# Reshaping a nanobody against toxin CcdB

The target is toxin CcdB from Alteromonadaceae: MNQFDVYINPIAKGRVLYPYVCCLQSELLYGLSTRVVCFVTGDATVAFDKVSVPISINDTEFHLCMNVMATIESNRLSDLVCNVIDSRDGIVNAYDALLMGI

The starting nanobody, numbered sequentially along its chain, is: QVQLVETGGGLVQPGGSLRLSCTASGFTVNDDLMNWVRQAPGKGLEWLSRILPGSDSTKYADSVKGRFTISRDNAKNTLYLQMNSLQPDDTAVYFCARVNLGLIVSADDVFSWGQGTQVTVSS

This is the structural model for those sequences.
């Protein structure tokens, strides 16, 4: 389990709009039992431009929604799909836009 | 305490119209991403429409675009789906679905659905 790992959304009710989650939590905090995640959608129109990051999952474009964040127990994150560390700069910029306004 | 109750389903002839209602309690519909989703017999879930919080920005699946209209009445805390030109392939259970846009929530509190309302389109 690494930072920016993408999992199948473990919450079945959410999968129709948000098929994946991305772990945002720093690996320095993996002693905790929970993780901070954001939800990933294929619908660009619900992905707010300044706080969402386009990412690729199996050659298909998705949007990592920094404004749809949650905490989840780490043992519910089991169906690993990929890692989006290559999008780190975009993720940091979206996080800054969401919380710092820059 | 979050509750979503869908009403307005029923039997209708092809070409007919129905208006579905989803009355919400425990949250404000205008603050969250509100959606309609359906499940036809023996099929998976199909997303139909959403309306953005705080605006009238809407989007529709191609299968219903031009026939269905999502709307919201903030005074009644109610979401609507106006369905026109109904066809037998629209037969399904229709669900009102909420995405909680509050920051720093438990994942178990992000998604809420109602029990659904049956729509049957048949001669």
């Amino acid at each position: 389990m690494n930072q920016f790992d993408v999992y199948i959304n473990p919450i079945a009710k959410g999968r129709v709009l948000y098929p994946y989650v991305c772990c945002l939590q720093s690996e320095l905090l993996y002693g905790l039992s929970t993780r901070v995640v954001c939800f990933v959608t294929g619908d660009a129109t619900v992905a707010f431009d300044k706080v969402s990051v386009p990412i690729s999952i199996n050659d298909t474009e998705f949007h990592l929604c920094m404004n749809v964040m949650a905490t989840i127990e780490s043992n519910r994150l089991s169906d690993l799909v990929c890692n989006v560390i290559d999008s780190r700069d975009g993720i940091v910029n979206a996080y800054d836009a969401l919380l710092m306004g820059i | 305490q979050v509750q979503l109750v869908e009403t307005g389903g029923g039997l209708v002839q092809p070409g007919g119209s129905l208006r579905l209602s989803c009355t919400a309690s425990g949250f404000t519909v205008n603050d969250d991403l509100m959606n309609w989703v359906r499940q036809a017999p023996g099929k998976g879930l199909e997303w139909l429409s959403r309306i953005l919080p705080g605006s009238d920005s809407t989007k529709y699946a191609d299968s219903v675009k031009g026939r269905f209209t999502i709307s919201r009445d903030n005074a009644k805390n109610t979401l609507y789906l106006q369905m026109n030109s109904l066809q037998p392939d629209d037969t399904a259970v229709y669900f009102c679905a909420r995405v909680n846009l509050g920051l720093i929530v438990s994942a178990d509190d992000v998604f809420s659905w109602g029990q659904g309302t049956q729509v049957t389109v048949s001669s």

Every structure and effect on binding here is a model's prediction, presumably reasonable but never measured.

## p.Ile104Leu

Binder Ile104, in CDR3, only grazes target Met69. What happens with leucine there?

The modelled interaction gets stronger, and this design becomes the running best. Leucine meets Met69 just as lightly, so the contacts do not explain the gain.

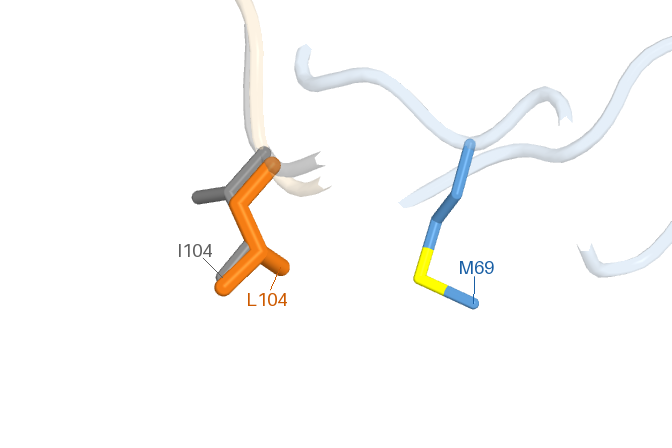
The p.Ile104Leu swap beside target Met69, with the old side chain gray, the new one orange and the target blue. Here and below, any dashes link polar atoms that lie close in one sampled model; a bond that most other predictions lack is treated as absent in the text.

## p.Arg50His and p.Phe111Ser

Binder Arg50, in CDR2, rests against target Thr45 and Val46, while CDR3's Phe111 nestles among target Ile11, Gly14, Tyr18 and Phe39. How do histidine and serine compare?

They are predicted to be very harmful, and the binder cannot be placed reliably. Losing an aromatic ring from a largely hydrophobic patch is a plausible cause, though losing arginine may also matter.

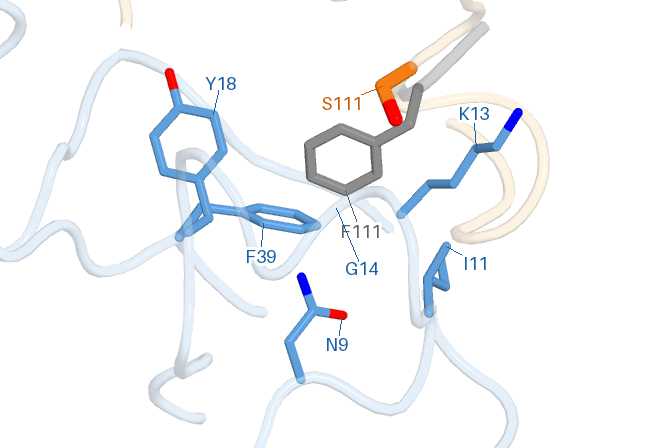
The p.Phe111Ser swap among target Ile11, Gly14, Tyr18 and Phe39.

## p.Val105Leu and p.Ala107Ser

In CDR3, Val105 and Ala107 both form backbone hydrogen bonds with target Thr71, and Ala107 also touches target Ile72. What do leucine and serine do here?

The pair is expected to hurt. Those contacts survive, but binder Pro53 leaves target Phe48. Leucine may suit the extended backbone less well, or serine may be too polar for its surroundings.

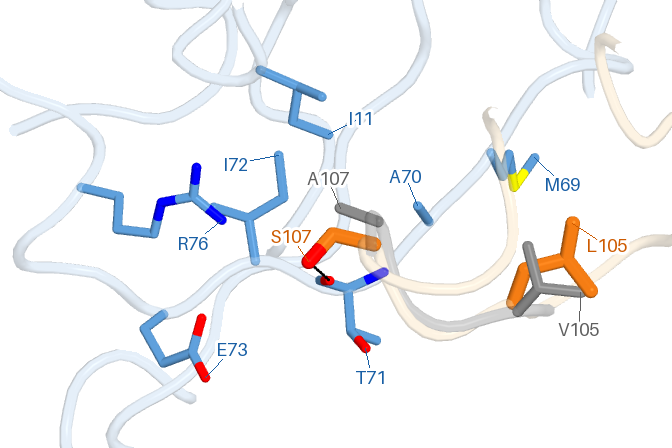
The p.Val105Leu and p.Ala107Ser swaps along target Ala70, Thr71 and Ile72.

## p.Leu52Gln

Binder Leu52, in CDR2, brushes target Thr45. Does glutamine change the picture?

The modelled interaction stays about the same, so the running best keeps leucine. Glutamine adds a hydrogen bond to the Thr45 backbone, which may merely replace bonds to water.

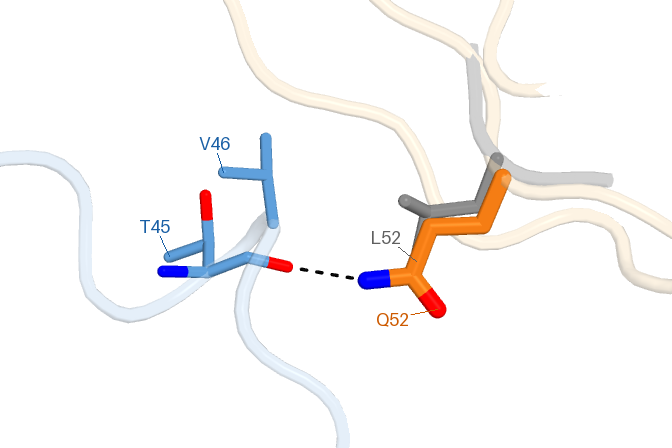
The p.Leu52Gln swap near target Thr45 and Val46.

## p.Leu104Trp and p.Val105Glu

Binder Leu104 skims target Met69, and binder Val105 pairs with the backbone of target Thr71. What follows from tryptophan and glutamate?

The modelled interaction gets weaker. Tryptophan still only skims Met69, glutamate loses the backbone bond, and binder Leu103 leaves target Asn67. Added bulk or charge probably unsettles this stretch of CDR3.

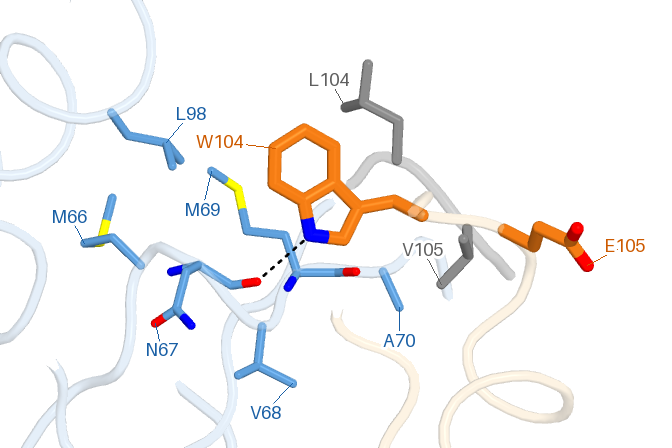
The p.Leu104Trp and p.Val105Glu swaps near target Asn67, Met69 and Ala70.

## p.Ala107Trp

Binder Ala107 bonds to the backbone of target Thr71 and leans on target Ile72. How does tryptophan fare?

This swap is predicted to be harmful. The ring reaches target Pro10, Ile11, Val37 and Phe39 as well as Ile72, but the backbone bond disappears, as does the salt bridge from binder Asp108 to target Arg76. Tryptophan seems too large to fit without displacing the loop.

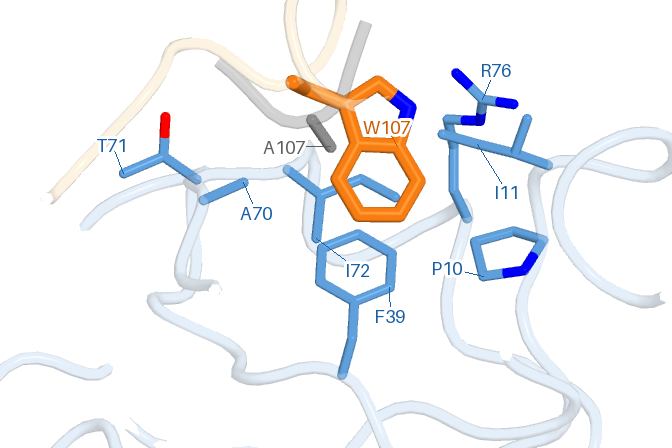
The p.Ala107Trp swap among target Ile11, Phe39, Thr71 and Arg76.

## p.Leu33Met and p.Ala107Leu

CDR1's Leu33 contacts target Val46, and binder Ala107 meets target Thr71 and Ile72. What comes of methionine and leucine?

Together they weaken the modelled interaction. Methionine shifts to target Tyr18 and Phe48, while leucine keeps alanine's contacts and adds target Ile11 and Phe39. However, binder Pro53 and Leu103 lose their packing, which may outweigh the additions.

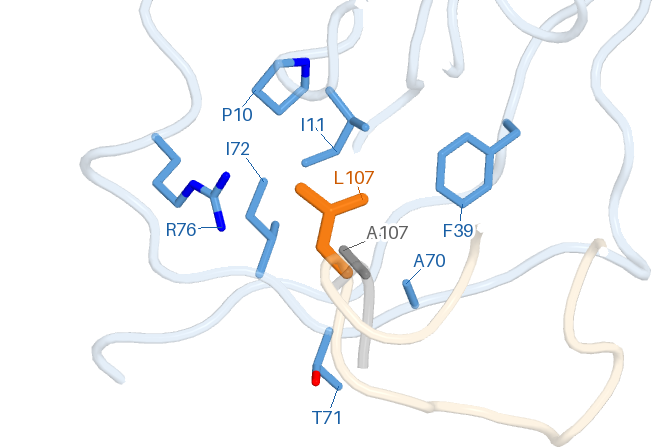
The p.Ala107Leu swap beside target Ile11, Phe39 and Ile72.

## p.Lys59Ser and p.Asp108Glu

CDR2's Lys59 forms a salt bridge with target Asp43 and touches target Thr45, while CDR3's Asp108 pairs with target Arg76. What if they become serine and glutamate?

The pair is predicted to be harmless but no improvement, and is not kept. Glutamate preserves the Arg76 bridge, and serine hydrogen-bonds to Thr45. The Asp43 bridge therefore looks replaceable.

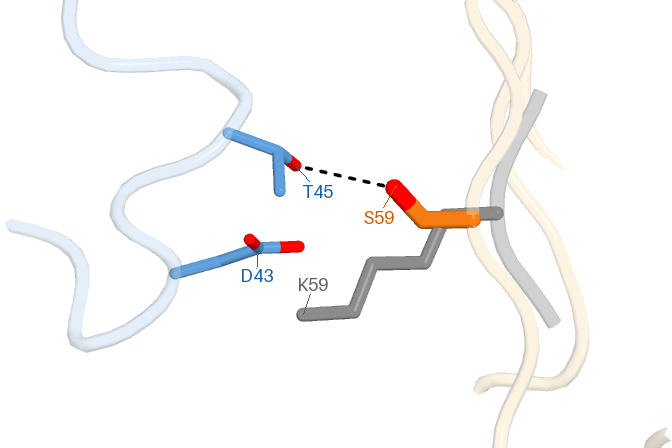
The p.Lys59Ser swap beside target Asp43 and Thr45.

## p.Leu101Asn and p.Asp108Leu

CDR3's Leu101 lies loosely against target Phe48, Asn67 and Val68, and binder Asp108 bridges to target Arg76. How does a design with asparagine and leucine do?

Its modelled interaction is weaker. Asparagine just reaches Asn67, and leucine only brushes target Ile11 and Arg76. The missing salt bridge is a likely cost, although the design does not separate the swaps.

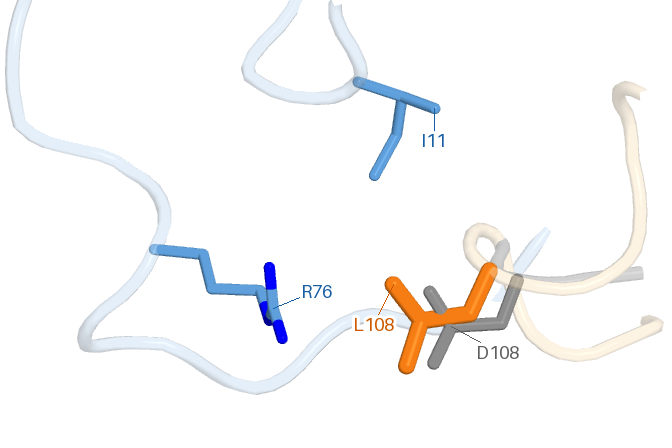
The p.Asp108Leu swap near target Ile11 and Arg76.

## p.Val105Phe and p.Ala107Val

Binder Val105 and Ala107 hold the backbone of target Thr71, with alanine also against target Ile72. What is the effect of phenylalanine and valine?

They are expected to hurt. Both backbone bonds remain, and the new valine adds target Ile11 and Phe39, so the contacts offer no clear reason. Phenylalanine may be a poor shape for position 105.

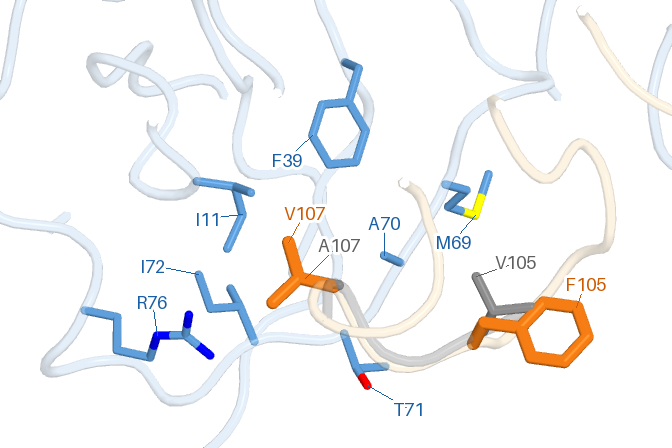
The p.Val105Phe and p.Ala107Val swaps near target Ile11, Phe39 and Thr71.

## p.Val105Ala and p.Asp108Glu

Binder Val105 bonds to target Thr71, and binder Asp108 to target Arg76. Where do alanine and glutamate lead?

The modelled interaction gets weaker, though both links persist. Binder Pro53 loses target Phe48. Because glutamate is tolerated alongside p.Lys59Ser, suspicion falls on alanine, which favors an extended backbone less than valine does.

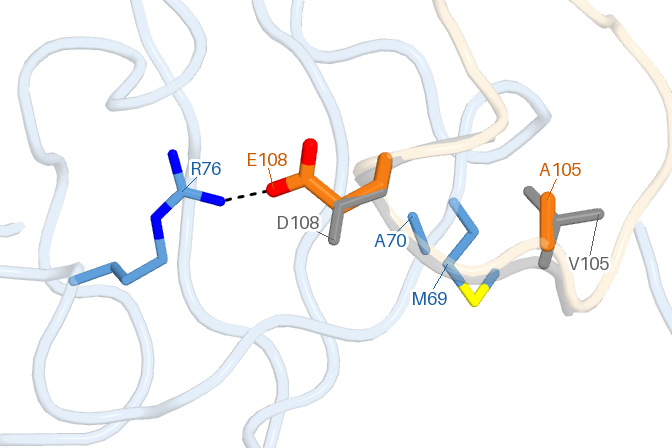
The p.Val105Ala and p.Asp108Glu swaps with target Met69, Ala70 and Arg76.

## p.Leu33Asn and p.Asp108Asn

Binder Leu33 sits against target Val46, while binder Asp108 offsets the charge of target Arg76. What does asparagine do at both positions?

The combination is predicted to be harmful. Binder Asn33 scarcely reaches target Tyr18 and Val46, and neutral Asn108 cannot form the salt bridge. Either loss could account for the result.

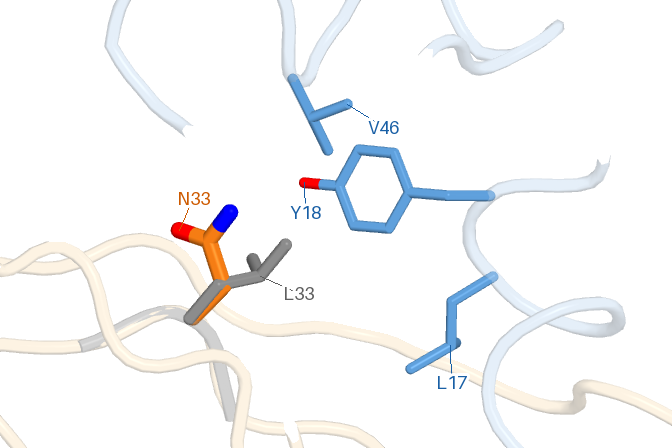
The p.Leu33Asn swap near target Leu17, Tyr18 and Val46.

## p.Gly102Arg and p.Ala107Ile

CDR3's Gly102 grazes target Met69, and binder Ala107 contacts target Thr71 and Ile72. How do arginine and isoleucine perform?

They are expected to help, and both join the running best. Arginine still only grazes Met69. Isoleucine keeps alanine's contacts and adds target Pro10, Ile11, Phe39 and Ala70. Filling this hydrophobic pocket without breaking the backbone bond plausibly contributes, but neither swap is tested alone.

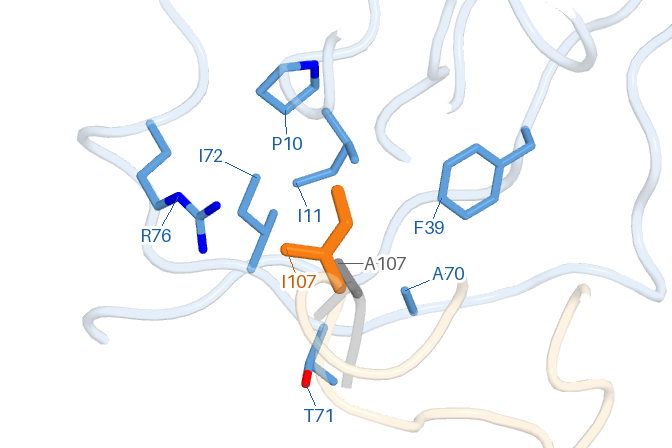
The p.Ala107Ile swap among target Pro10, Ile11, Phe39, Ala70 and Ile72.

## p.Arg50Glu and p.Ile107Pro

Binder Arg50 now touches target Ala47, while binder Ile107 occupies its pocket and bonds to target Thr71. What happens with glutamate and proline?

The modelled interaction gets much weaker, and no trustworthy arrangement emerges. Proline has no backbone amide hydrogen to donate, and glutamate reverses a charge near the loop carrying target Asp43. Either could be disruptive.

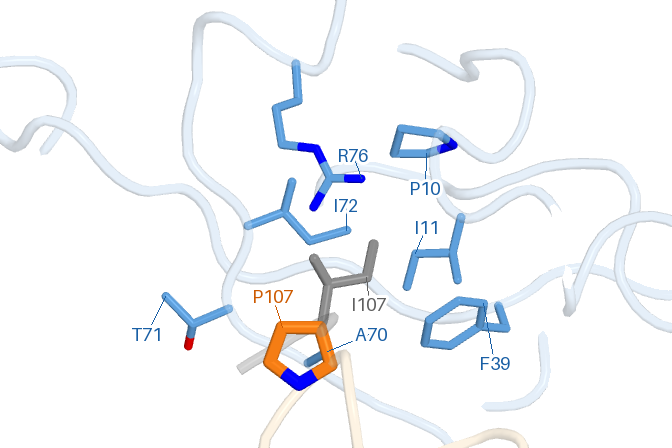
The p.Ile107Pro swap beside target Phe39, Thr71 and Ile72.

## p.Val105Ile and p.Ser106Pro

Binder Val105 bonds to target Thr71, and its neighbor Ser106 lightly touches target Ala70 and Thr71. What do isoleucine and proline bring?

The pair is predicted to be helpful and enters the running best. Local contacts are unchanged, and binder Leu103 loses target Leu98, so contacts do not explain the gain. Proline may stiffen the loop in a suitable shape, while isoleucine retains valine's beta branching.

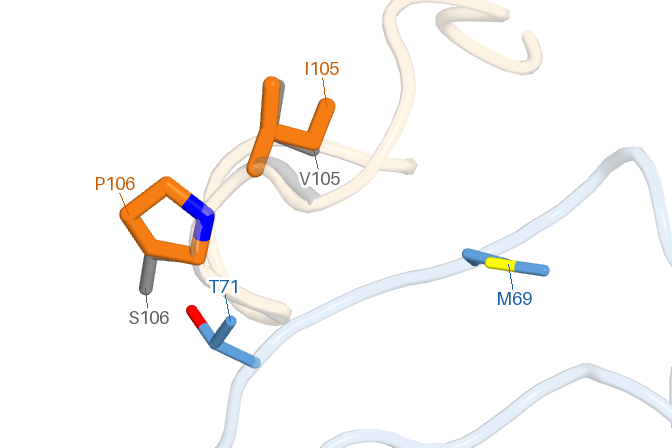
The p.Val105Ile and p.Ser106Pro swaps beside target Met69 and Thr71.

## p.Asn35Arg and p.Asp108Ser

CDR1's Asn35 lies against target Leu17, and binder Asp108 pairs with target Arg76. How do arginine and serine compare?

They are expected to hurt badly, leaving the binder's placement uncertain. Arginine may crowd a charge against hydrophobic Leu17, and serine cannot sustain the salt bridge.

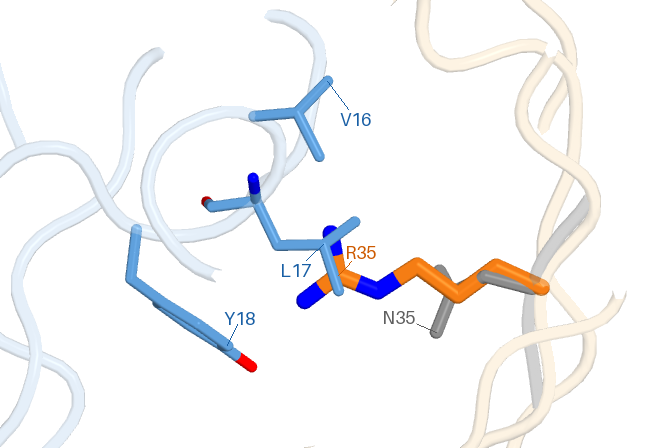
The p.Asn35Arg swap, laid onto the earlier design's pose, near target Val16, Leu17 and Tyr18.

## What CcdB wants from a binder

The best design overall carries p.Gly102Arg, p.Ile104Leu, p.Val105Ile, p.Ser106Pro and p.Ala107Ile. Its interface is confidently predicted, and its modelled interaction is much stronger than the starting nanobody's.

Its sequence is: QVQLVETGGGLVQPGGSLRLSCTASGFTVNDDLMNWVRQAPGKGLEWLSRILPGSDSTKYADSVKGRFTISRDNAKNTLYLQMNSLQPDDTAVYFCARVNLRLLIPIDDVFSWGQGTQVTVSS

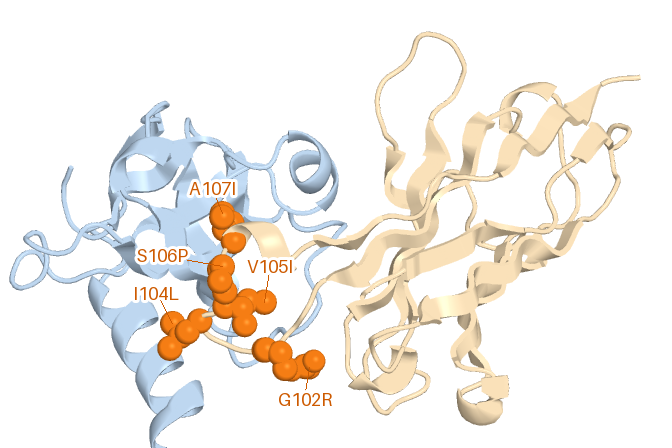
The whole final complex, with the target pale blue, the binder pale orange and side chains that differ from the start as orange spheres.

The predictions favor a CDR3 that pairs backbone to backbone with the target strand, through binder Leu104 to target Met69 and binder Ile105 and Ile107 to target Thr71. They prefer leucine at 104, beta-branched valine or isoleucine at 105, and an acidic residue at 108 facing target Arg76. Pocket-filling Ile107 is favored in combination with Arg102, and Pro106 in combination with Ile105.

Around that strand, the modelled interface is mostly hydrophobic. Binder Phe111 sets its ring against target Ile11, Tyr18 and Phe39, binder Asn35, Val37 and Trp47 cover target Val16 and Leu17, and binder Arg50, Leu52 and Pro53 meet target Ala47 and Phe48.

The predictions argue against tryptophan at binder position 107. Less directly, through paired swaps, they also discourage proline at 107, arginine at 35, a neutral residue at 108, and replacing Arg50 or Phe111. Extra packing appears most useful when the backbone bonds and the salt bridge to target Arg76 survive.